Changes to a nanobody modelled against an Actinomycetes YlxR domain-containing protein

The starting design was a 123-residue nanobody (VHH), modelled on a mostly helical surface of the target, a YlxR domain-containing protein from Actinomycetes.

Target sequence: MVKIDHSRARISNTRTCIGCGQRADRSALVRVVADRRAVGSVVPVPVVPDIRAVLPGRGAWLHPDADCLSKAIRRRAFGRALRLTQAVDTDAVQQFVADRHEGLDQTQR

Starting design: QLQLVETGGGLVKPGGSLRLSCVVSGFRLYFFRMAWVRQAPGKELEWVSTIDLLAGETYYEDSVRGRFTISTDNAKNTLYLQMSSLKPEDTAVYYCARQKNLEPGLRGIIGPWGQGTQVTVSS

Co-folded model of the target and the binder:
Amino acid sequence: MVKIDHSRARISNTRTCIGCGQRADRSALVRVVADRRAVGSVVPVPVVPDIRAVLPGRGAWLHPDADCLSKAIRRRAFGRALRLTQAVDTDAVQQFVADRHEGLDQTQR
Amino acid sequence: QLQLVETGGGLVKPGGSLRLSCVVSGFRLYFFRMAWVRQAPGKELEWVSTIDLLAGETYYEDSVRGRFTISTDNAKNTLYLQMSSLKPEDTAVYYCARQKNLEPGLRGIIGPWGQGTQVTVSS
């Protein structure tokens, strides 16, 4: 099995969650990126959800749930995965996960 | 509608204890830094304590460290402030709020505000 296979190119749609370390299809994850306007300043760099995965720069991938979000924060995984030396501000990702949790609860109920 | 309702205040003697509650509706407090602030009569708002459940961190103003404990009950979406060794200087209206800013203190405290709960420490 040595030839390049188009089905393996489609398998490249899996990504590793920076929270739990598990691989998942990218549709199950949210891409996050640094707000490039804040890189190099003295304030924490905002990390923002990139829902359509279209924003430029290095990205990281996260299960949009409470557990993986908490793991990523506690392990400082956002800064590491995005190769930032500044402190990061995860408020926008926190809001995104919170809104998703509330929407899922309302739909199921 | 975002709503925060503070309860548990009252009149206590110096050295006494109270547990304040803040029932939150409209958002899940687990995902946000939550703070207690207070305002003594004729004085400015003063930050008291912050909890960040996602980061697993708690912070206290120096004058309350060791006497007050911030905590939550996530199932009830409720924030607590356990106060012990109360002093007359702790007399104030106590409020809970969300805190957006990573710095301790009042910067980044965002609404909505509740009506607060009165704590009076007097002989």
């Amino acid at each position: 099995m040595v030839k390049i296979d188009h089905s393996r190119a489609r398998i490249s749609n899996t990504r590793t969650c920076i929270g739990c370390g598990q691989r998942a299809d990218r549709s199950a994850l949210v891409r996050v990126v640094a707000d490039r306007r804040a890189v190099g300043s003295v304030v924490p760099v905002p990390v923002v959800p990139d829902i359509r995965a279209v924003l430029p720069g290095r990205g990281a991938w996260l299960h949009p749930d409470a557990d993986c979000l908490s793991k990523a924060i506690r392990r400082r995984a956002f800064g590491r995965a995005l190769r930032l030396t500044q402190a990061v501000d995860t408020d926008a990702v926190q809001q995104f996960v919170a809104d998703r949790h509330e929407g899922l609860d309302q739909t199921q109920r | 509608q975002l709503q925060l309702v503070e309860t548990g205040g009252g009149l206590v003697k110096p050295g006494g204890s109270l547990r304040l509650s803040c029932v939150v509706s409209g958002f899940r407090l687990y995902f946000f830094r939550m703070a207690w602030v207070r305002q003594a009569p004729g004085k400015e708002l003063e930050w008291v304590s912050t909890i960040d459940l996602l980061a697993g961190e708690t912070y206290y103003e120096d004058s309350v460290r060791g006497r007050f404990t911030i905590s939550t009950d996530n199932a009830k979406n409720t924030l607590y402030l356990q106060m012990s060794s109360l002093k007359p200087e702790d007399t104030a209206v106590y409020y809970c709020a969300r805190q957006k800013n990573l710095e301790p203190g009042l910067r980044g405290i965002i609404g909505p505000w509740g009506q607060g709960t009165q704590v009076t420490v007097s002989s």

In CDR1, F31 lay against target A66, L69, V97, A98 and H101 and made a backbone hydrogen bond to target Q94. Beside it, Y30 rested on target A66, F32 covered target Q95 and A98, and R33 formed a salt bridge with target D91. In CDR2, L54 sat among target L69, S70, I73 and Q94, with backbone hydrogen bonds to target S70 and R74; L53 also bonded to the latter. In CDR3, R98 hydrogen-bonded to target Q95.

Numbering is sequential along each chain, and residues not marked as the target's belong to the binder. All structures and outcomes came from computation, not from experiment.

1. The starting design, as the first template, received R28Y, L54Y and R98Y. Predicted affinity fell sharply. The model could not place the mutant reliably, so its contacts were unknown. Tyrosine may have been too bulky for the site of L54, and at 98 it removed a positive side chain that had bonded to target Q95.

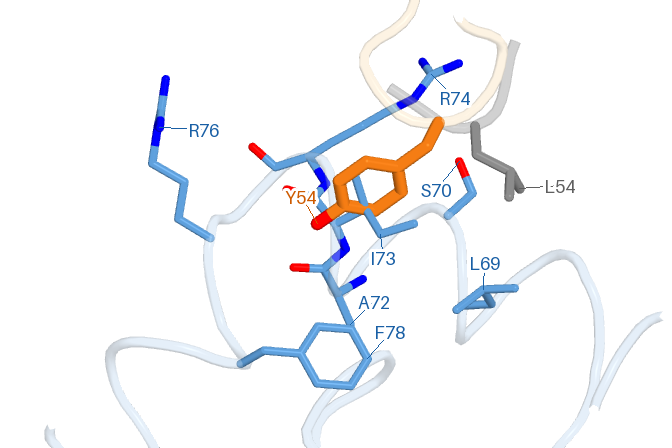
L54Y laid onto the template's pose near target L69, S70, I73 and R74, with the old side chain gray, the new one orange and target residues blue. Throughout, dashed lines are the polar contacts of just the one model drawn; the text counts only contacts that most of the models share.

2. L53F, L54I, A55I and G56R rewrote part of CDR2, and the mutant scored below the template. No dependable pose emerged. L53 and L54 had supplied backbone hydrogen bonds to the helix carrying target S70 and R74, and four adjacent changes may have distorted that stretch of loop.

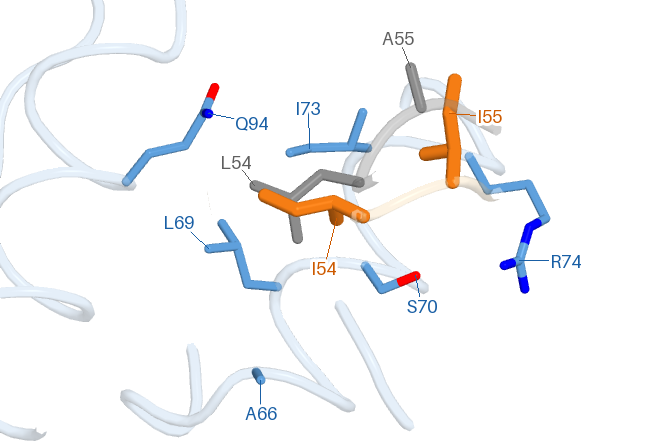
L54I and A55I beside target L69, S70, I73 and R74.

3. With F32A, G56Y and L102I, the nanobody was far less likely to bind, by the model. Its placement became uncertain. G56 and L102 had only grazed the target, so the likeliest cost was removal of the F32 ring from target Q95 and A98, although that change was not tested alone.

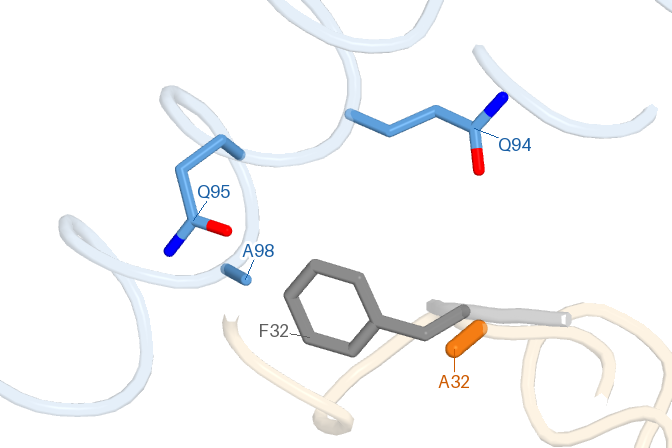
F32A with target Q94, Q95 and A98.

4. F31V, R33K and L54S were predicted to weaken binding greatly. The complex had no well-defined arrangement. Valine and serine offered much less nonpolar surface than F31 and L54, which probably left the target helices poorly covered. Lysine kept the charge at 33, but whether it still reached target D91 was unknown.

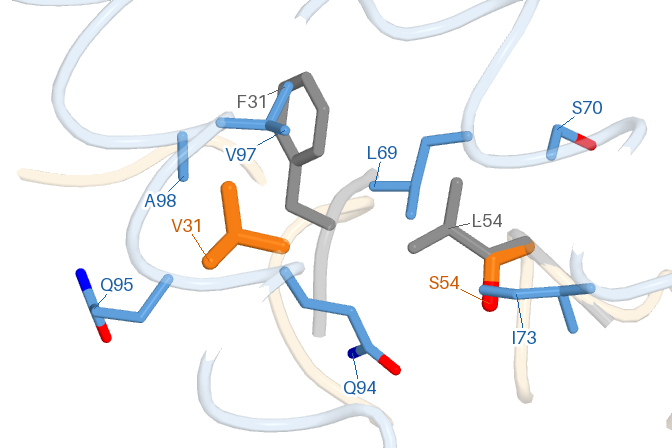
L54S and F31V laid onto the template's pose, with target L69, S70, I73, V97 and A98.

5. This mutant carried F31R, F32N and L102Y. The modelled interface deteriorated badly, leaving no trustworthy pose. Two neighbouring CDR1 rings had given way to polar side chains. Arginine seemed a poor match for target A66, L69, V97 and A98, whose side chains cannot compensate a buried charge.

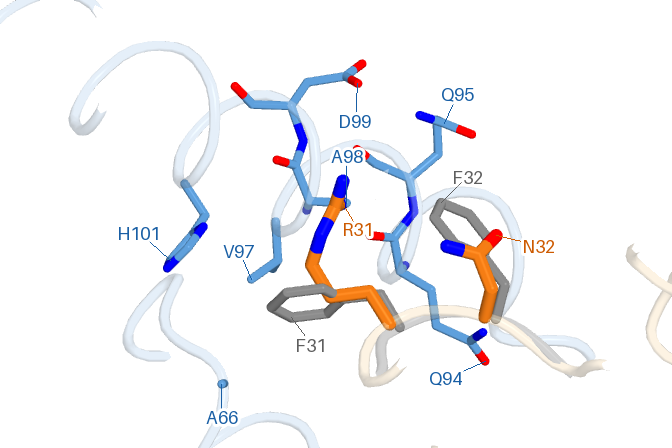
F31R and F32N superimposed on the template near target A66, Q95, V97 and A98.

6. Y30F, L53I and K100R were introduced together, and predicted affinity rose. K100 had only brushed target D91, whereas R100 formed a salt bridge with target D89, plausibly helped by arginine's longer reach and broad charged group. F30 loosened its contact with target A66, and I53 kept the backbone bond to target R74. Elsewhere, F32 gained contact with target Q94 and N101 hydrogen-bonded to target T90. The salt bridge was a likely contributor, though not isolated. This mutant became the template.

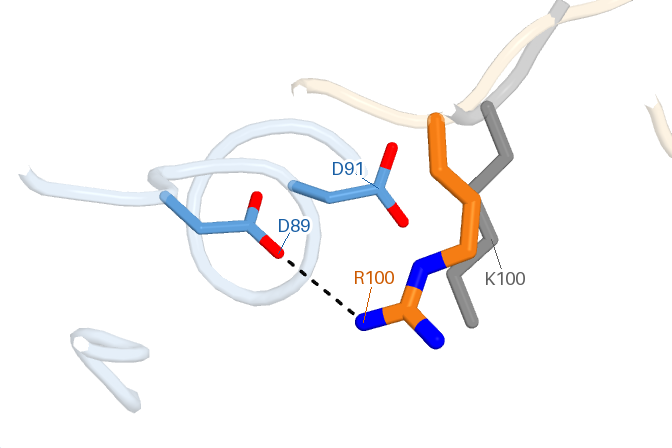
K100R with target D89 and D91.

7. The mutant with F27I, G56L and R98Y scored far below the new template and could not be positioned with confidence. F27 and G56 had been marginal at the interface, while R98 had hydrogen-bonded to target Q95. Suspicion therefore fell on R98Y, shared with mutant 1, although losing the flexible glycine could also have mattered.

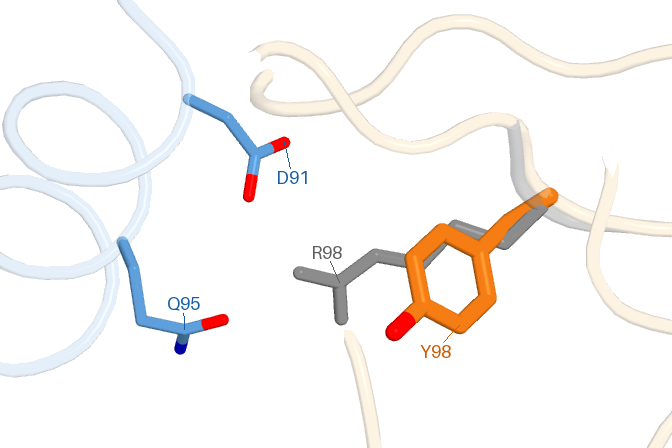
R98Y laid onto the template's pose beside target D91 and Q95.

8. A55V, T58I and N101Q were predicted to strengthen binding. A55 had scarcely reached target I73 and R74, and the larger valine settled against both. N101 had touched target D89 and hydrogen-bonded to target T90 and Q94; Q101 instead lay against target I73 and Q94. Position 58 made no lasting contact before or after. L54 exchanged target I73 for target A66, and both I53 and L54 lost their backbone bonds to target R74. Better packing around target I73 may have outweighed the lost hydrogen bonds. All three changes were carried forward.

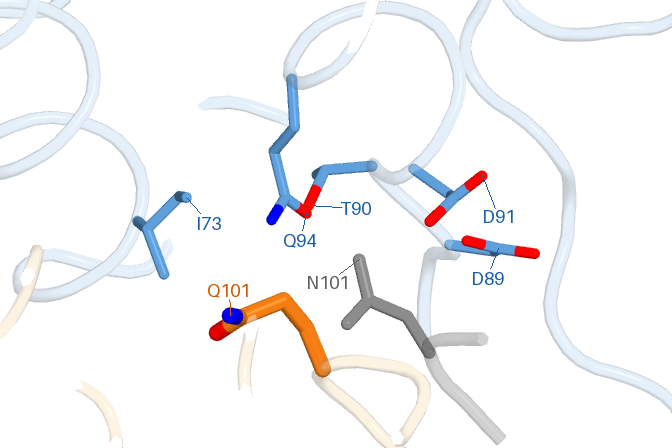
N101Q among target I73, D89, T90 and Q94.

9. CDR3 received L102G, E103F, P104R and R107E, and the modelled interface improved. The contacts did not explain why. G102 gave up the leucine's faint contact with target V88, F103 just reached target P44, and positions 104 and 107 still had no stable partner. R98 lost its hydrogen bond to target Q95. An effect on loop shape was possible. The mutant was adopted as the template.

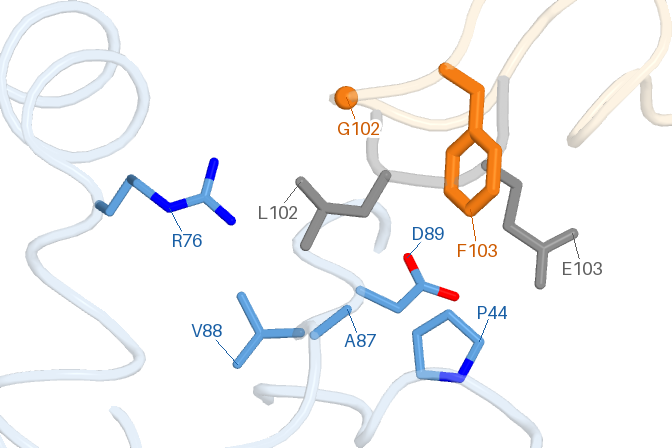
L102G and E103F near target P44, V88 and D89.

10. After R28T, F31Y and Q99F, predicted affinity fell. T28 gained a hydrogen bond to target E102, and F99 stayed clear of the target. Y31 kept most of the phenylalanine's contacts but lost target H101. R100 lost its salt bridge to target D89 and rested on target D91, while F103 settled against target P44 and D89. The losses at 31 and 100 apparently outweighed the added contacts.

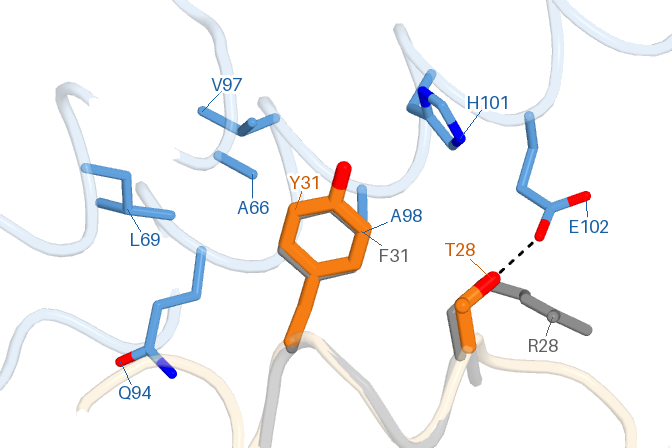
F31Y and R28T with target A66, V97, A98, H101 and E102.

11. F30L, V55Q and R98Y made binding much less likely, by the model, and no reliable pose was found. In this template R98 formed a salt bridge with target D91, which tyrosine could not reproduce. Glutamine also put a longer, polar side chain where valine had fitted against target I73 and R74. Either could have contributed.

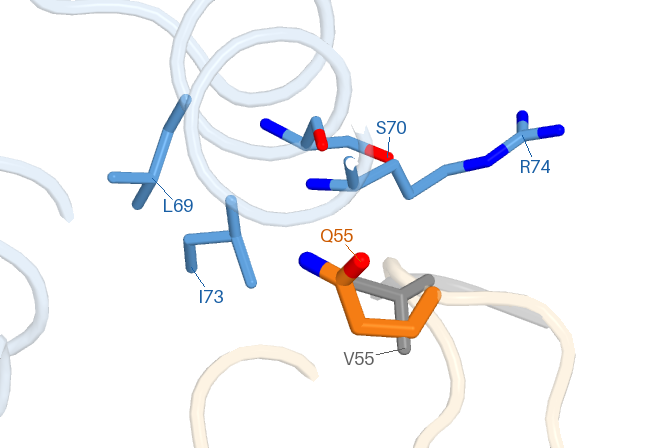
V55Q superimposed on the template beside target S70, I73 and R74.

12. Combining F32L, R98K and R100T lowered predicted affinity steeply. L32 did not maintain the ring's contacts with target Q94 and Q95, and T100 merely grazed target D89, where arginine had made a salt bridge. K98 kept the bridge to target D91, which pointed to the other two changes as the likelier causes. New contacts from F27 to target Q95 and A98, and from F103 to target P44, did not compensate.

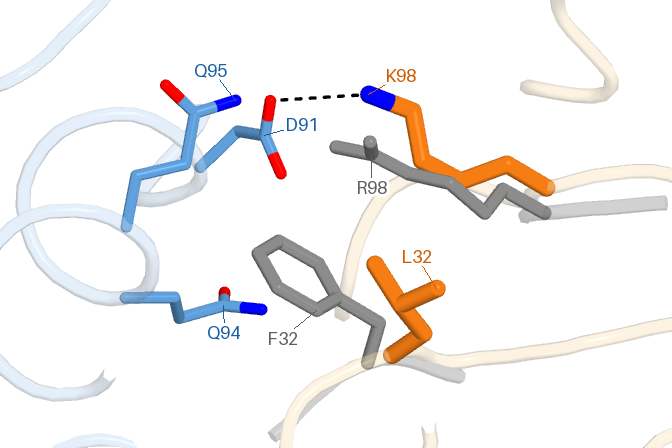
F32L and R98K with target D91, Q94 and Q95.

13. F31K, F32I and L54W gave a mutant that scored far below the template. Its position on the target was unresolved. Lysine brought a charge to the largely nonpolar site of F31, isoleucine removed the adjacent ring, and tryptophan was probably too large for the leucine's place against target A66, L69 and S70.

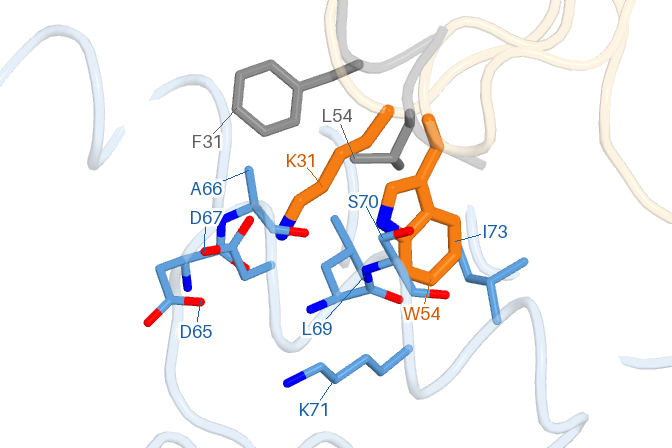
L54W and F31K laid onto the template's pose near target A66, L69, S70 and I73.

14. F27M, F31Y, L54H and R98K were predicted to weaken binding severely. The model settled on no clear pose. F31Y and R98K had each appeared in a mutant that retained one, so the more polar histidine at 54 was a plausible cause, as was the accumulation of several changes at the interface.

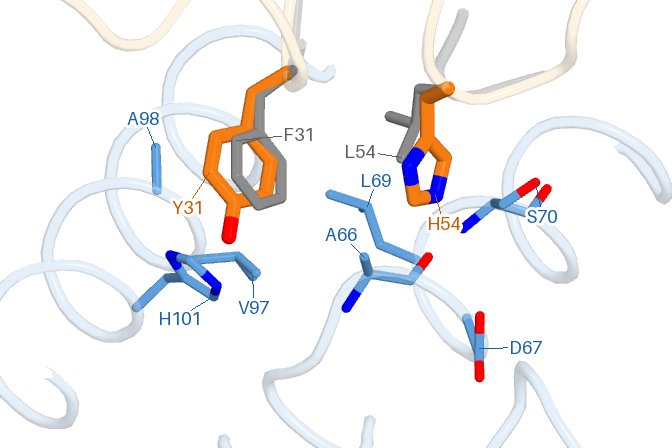
F31Y and L54H superimposed on the template, with target A66, L69, S70, V97 and H101.

15. With L54Y, V55W and R100H, the modelled interface deteriorated greatly and the new contacts could not be assigned. Two large rings may have crowded the target helix where leucine and valine had fitted. Histidine, shorter than arginine and mostly neutral, was unlikely to preserve the salt bridge to target D89.

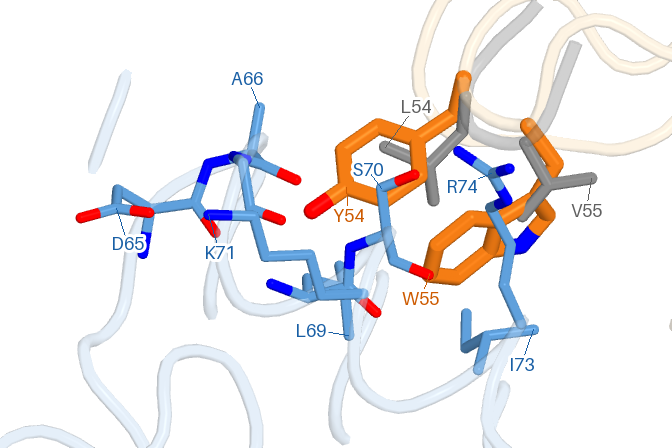
L54Y and V55W laid onto the template's pose along target A66, L69, S70, I73 and R74.

16. F31N, F32R and R98L left the nanobody far less likely to bind, by the model, and without a credible pose. The changes removed both rings from the helix bearing target Q94 to A98, along with the charge paired with target D91. Packing and electrostatic attraction probably suffered together.

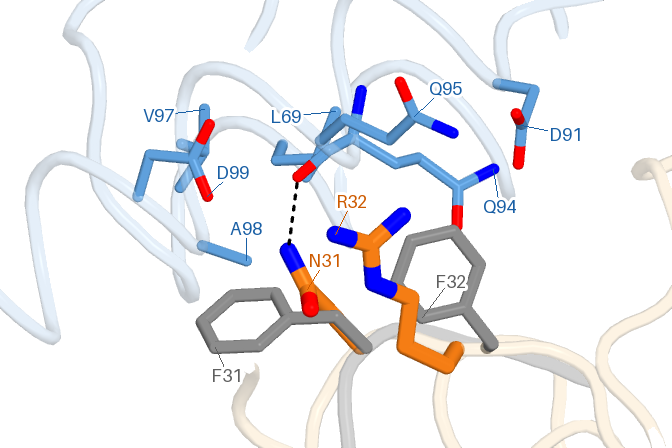
F31N and F32R near target Q94, Q95, V97 and A98.

17. The changes were F27H, F30P, F31L and F103E. Predicted affinity dropped sharply, and the pose was indeterminate. Of the four phenylalanines, only F31 had been closely engaged. Leucine kept its nonpolar character but lacked the flat ring, and proline at 30 may have bent the adjoining backbone.

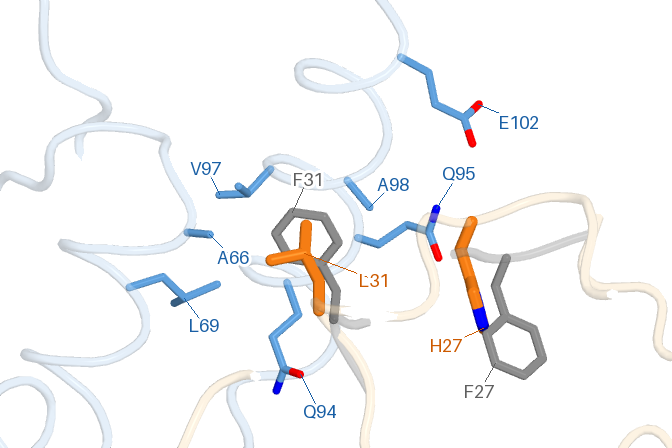
F31L and F27H with target A66, Q95, V97, A98 and E102.

18. A mutant bearing F31I, V55S and R100K scored far below the template and could not be placed dependably. Isoleucine removed the ring at 31, serine reduced the nonpolar surface facing target I73, and lysine restored a residue that had not bridged to target D89 in the starting design. Their separate effects were unknown.

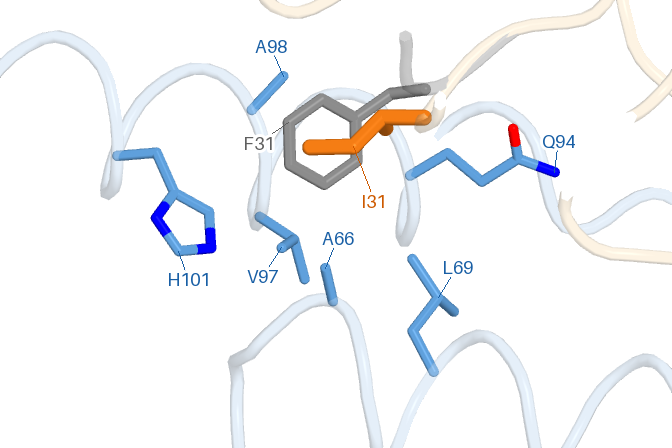
F31I among target A66, Q94, V97, A98 and H101.

19. L29I was combined with the reversions I58T and Q101N, and the set was predicted to weaken binding. Positions 29 and 58 had no lasting target contact in either form. N101 regained its hydrogen bond to target T90 but gave up the glutamine's contact with target I73. Added contacts from F32 to target A98, R98 to target Q95 and R100 to target D91 did not offset the decline. Like mutant 8, this suggested value in covering target I73, though indirect effects from 29 or 58 remained possible.

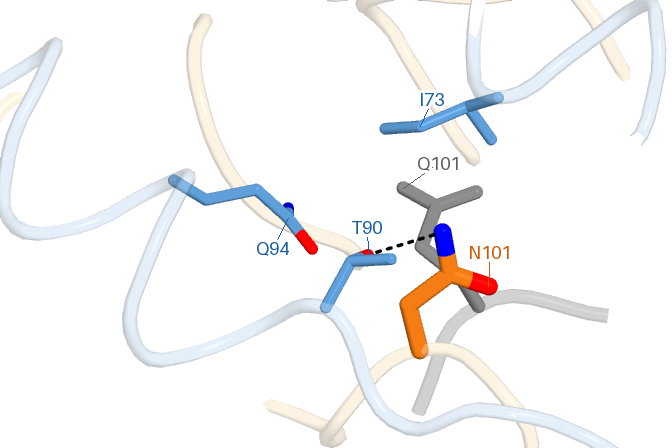
Q101N with target I73, T90 and Q94.

The best design was mutant 9, with predicted affinity far above that of the start and a confidently modelled interface. It carried Y30F, L53I, A55V, T58I, K100R, N101Q, L102G, E103F, P104R and R107E.

Final design: QLQLVETGGGLVKPGGSLRLSCVVSGFRLFFFRMAWVRQAPGKELEWVSTIDILVGEIYYEDSVRGRFTISTDNAKNTLYLQMSSLKPEDTAVYYCARQRQGFRGLEGIIGPWGQGTQVTVSS

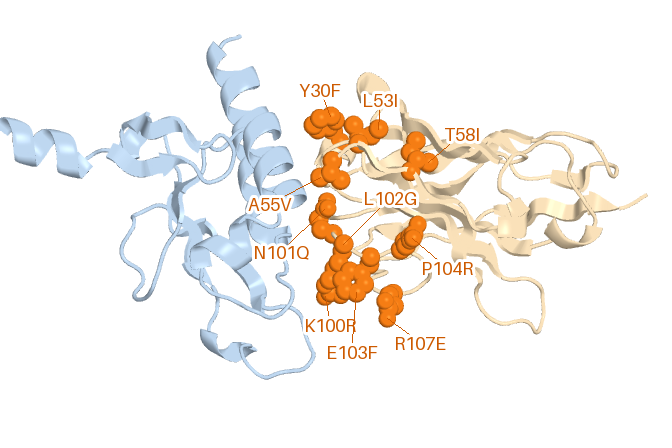
The final complex, with the target pale blue, the binder pale orange and side chains that differ from the start as orange spheres.

The predictions favored a binder that covered two target helices with mostly nonpolar side chains and paired positive charges with the nearby aspartates. Because changes always came in groups, the preference at each position is an inference. In CDR1, phenylalanine was favored at 31, against target A66, V97, A98 and H101, and at 32, against target Q94 and Q95. In CDR2, modest aliphatic side chains fitted best: leucine at 54 against target A66, L69 and S70, and valine at 55 against target I73 and R74. In CDR3, the model favored arginines at 98 and 100 for target D91 and D89, and glutamine at 101 to reach target I73.

The predictions argued against aliphatic, polar or charged replacements at 31 and 32, bulky rings or polar groups at 54 and 55, and loss of positive charge at 98 or 100. Even the conservative F31Y and L54I appeared only in mutants with lower predicted affinity.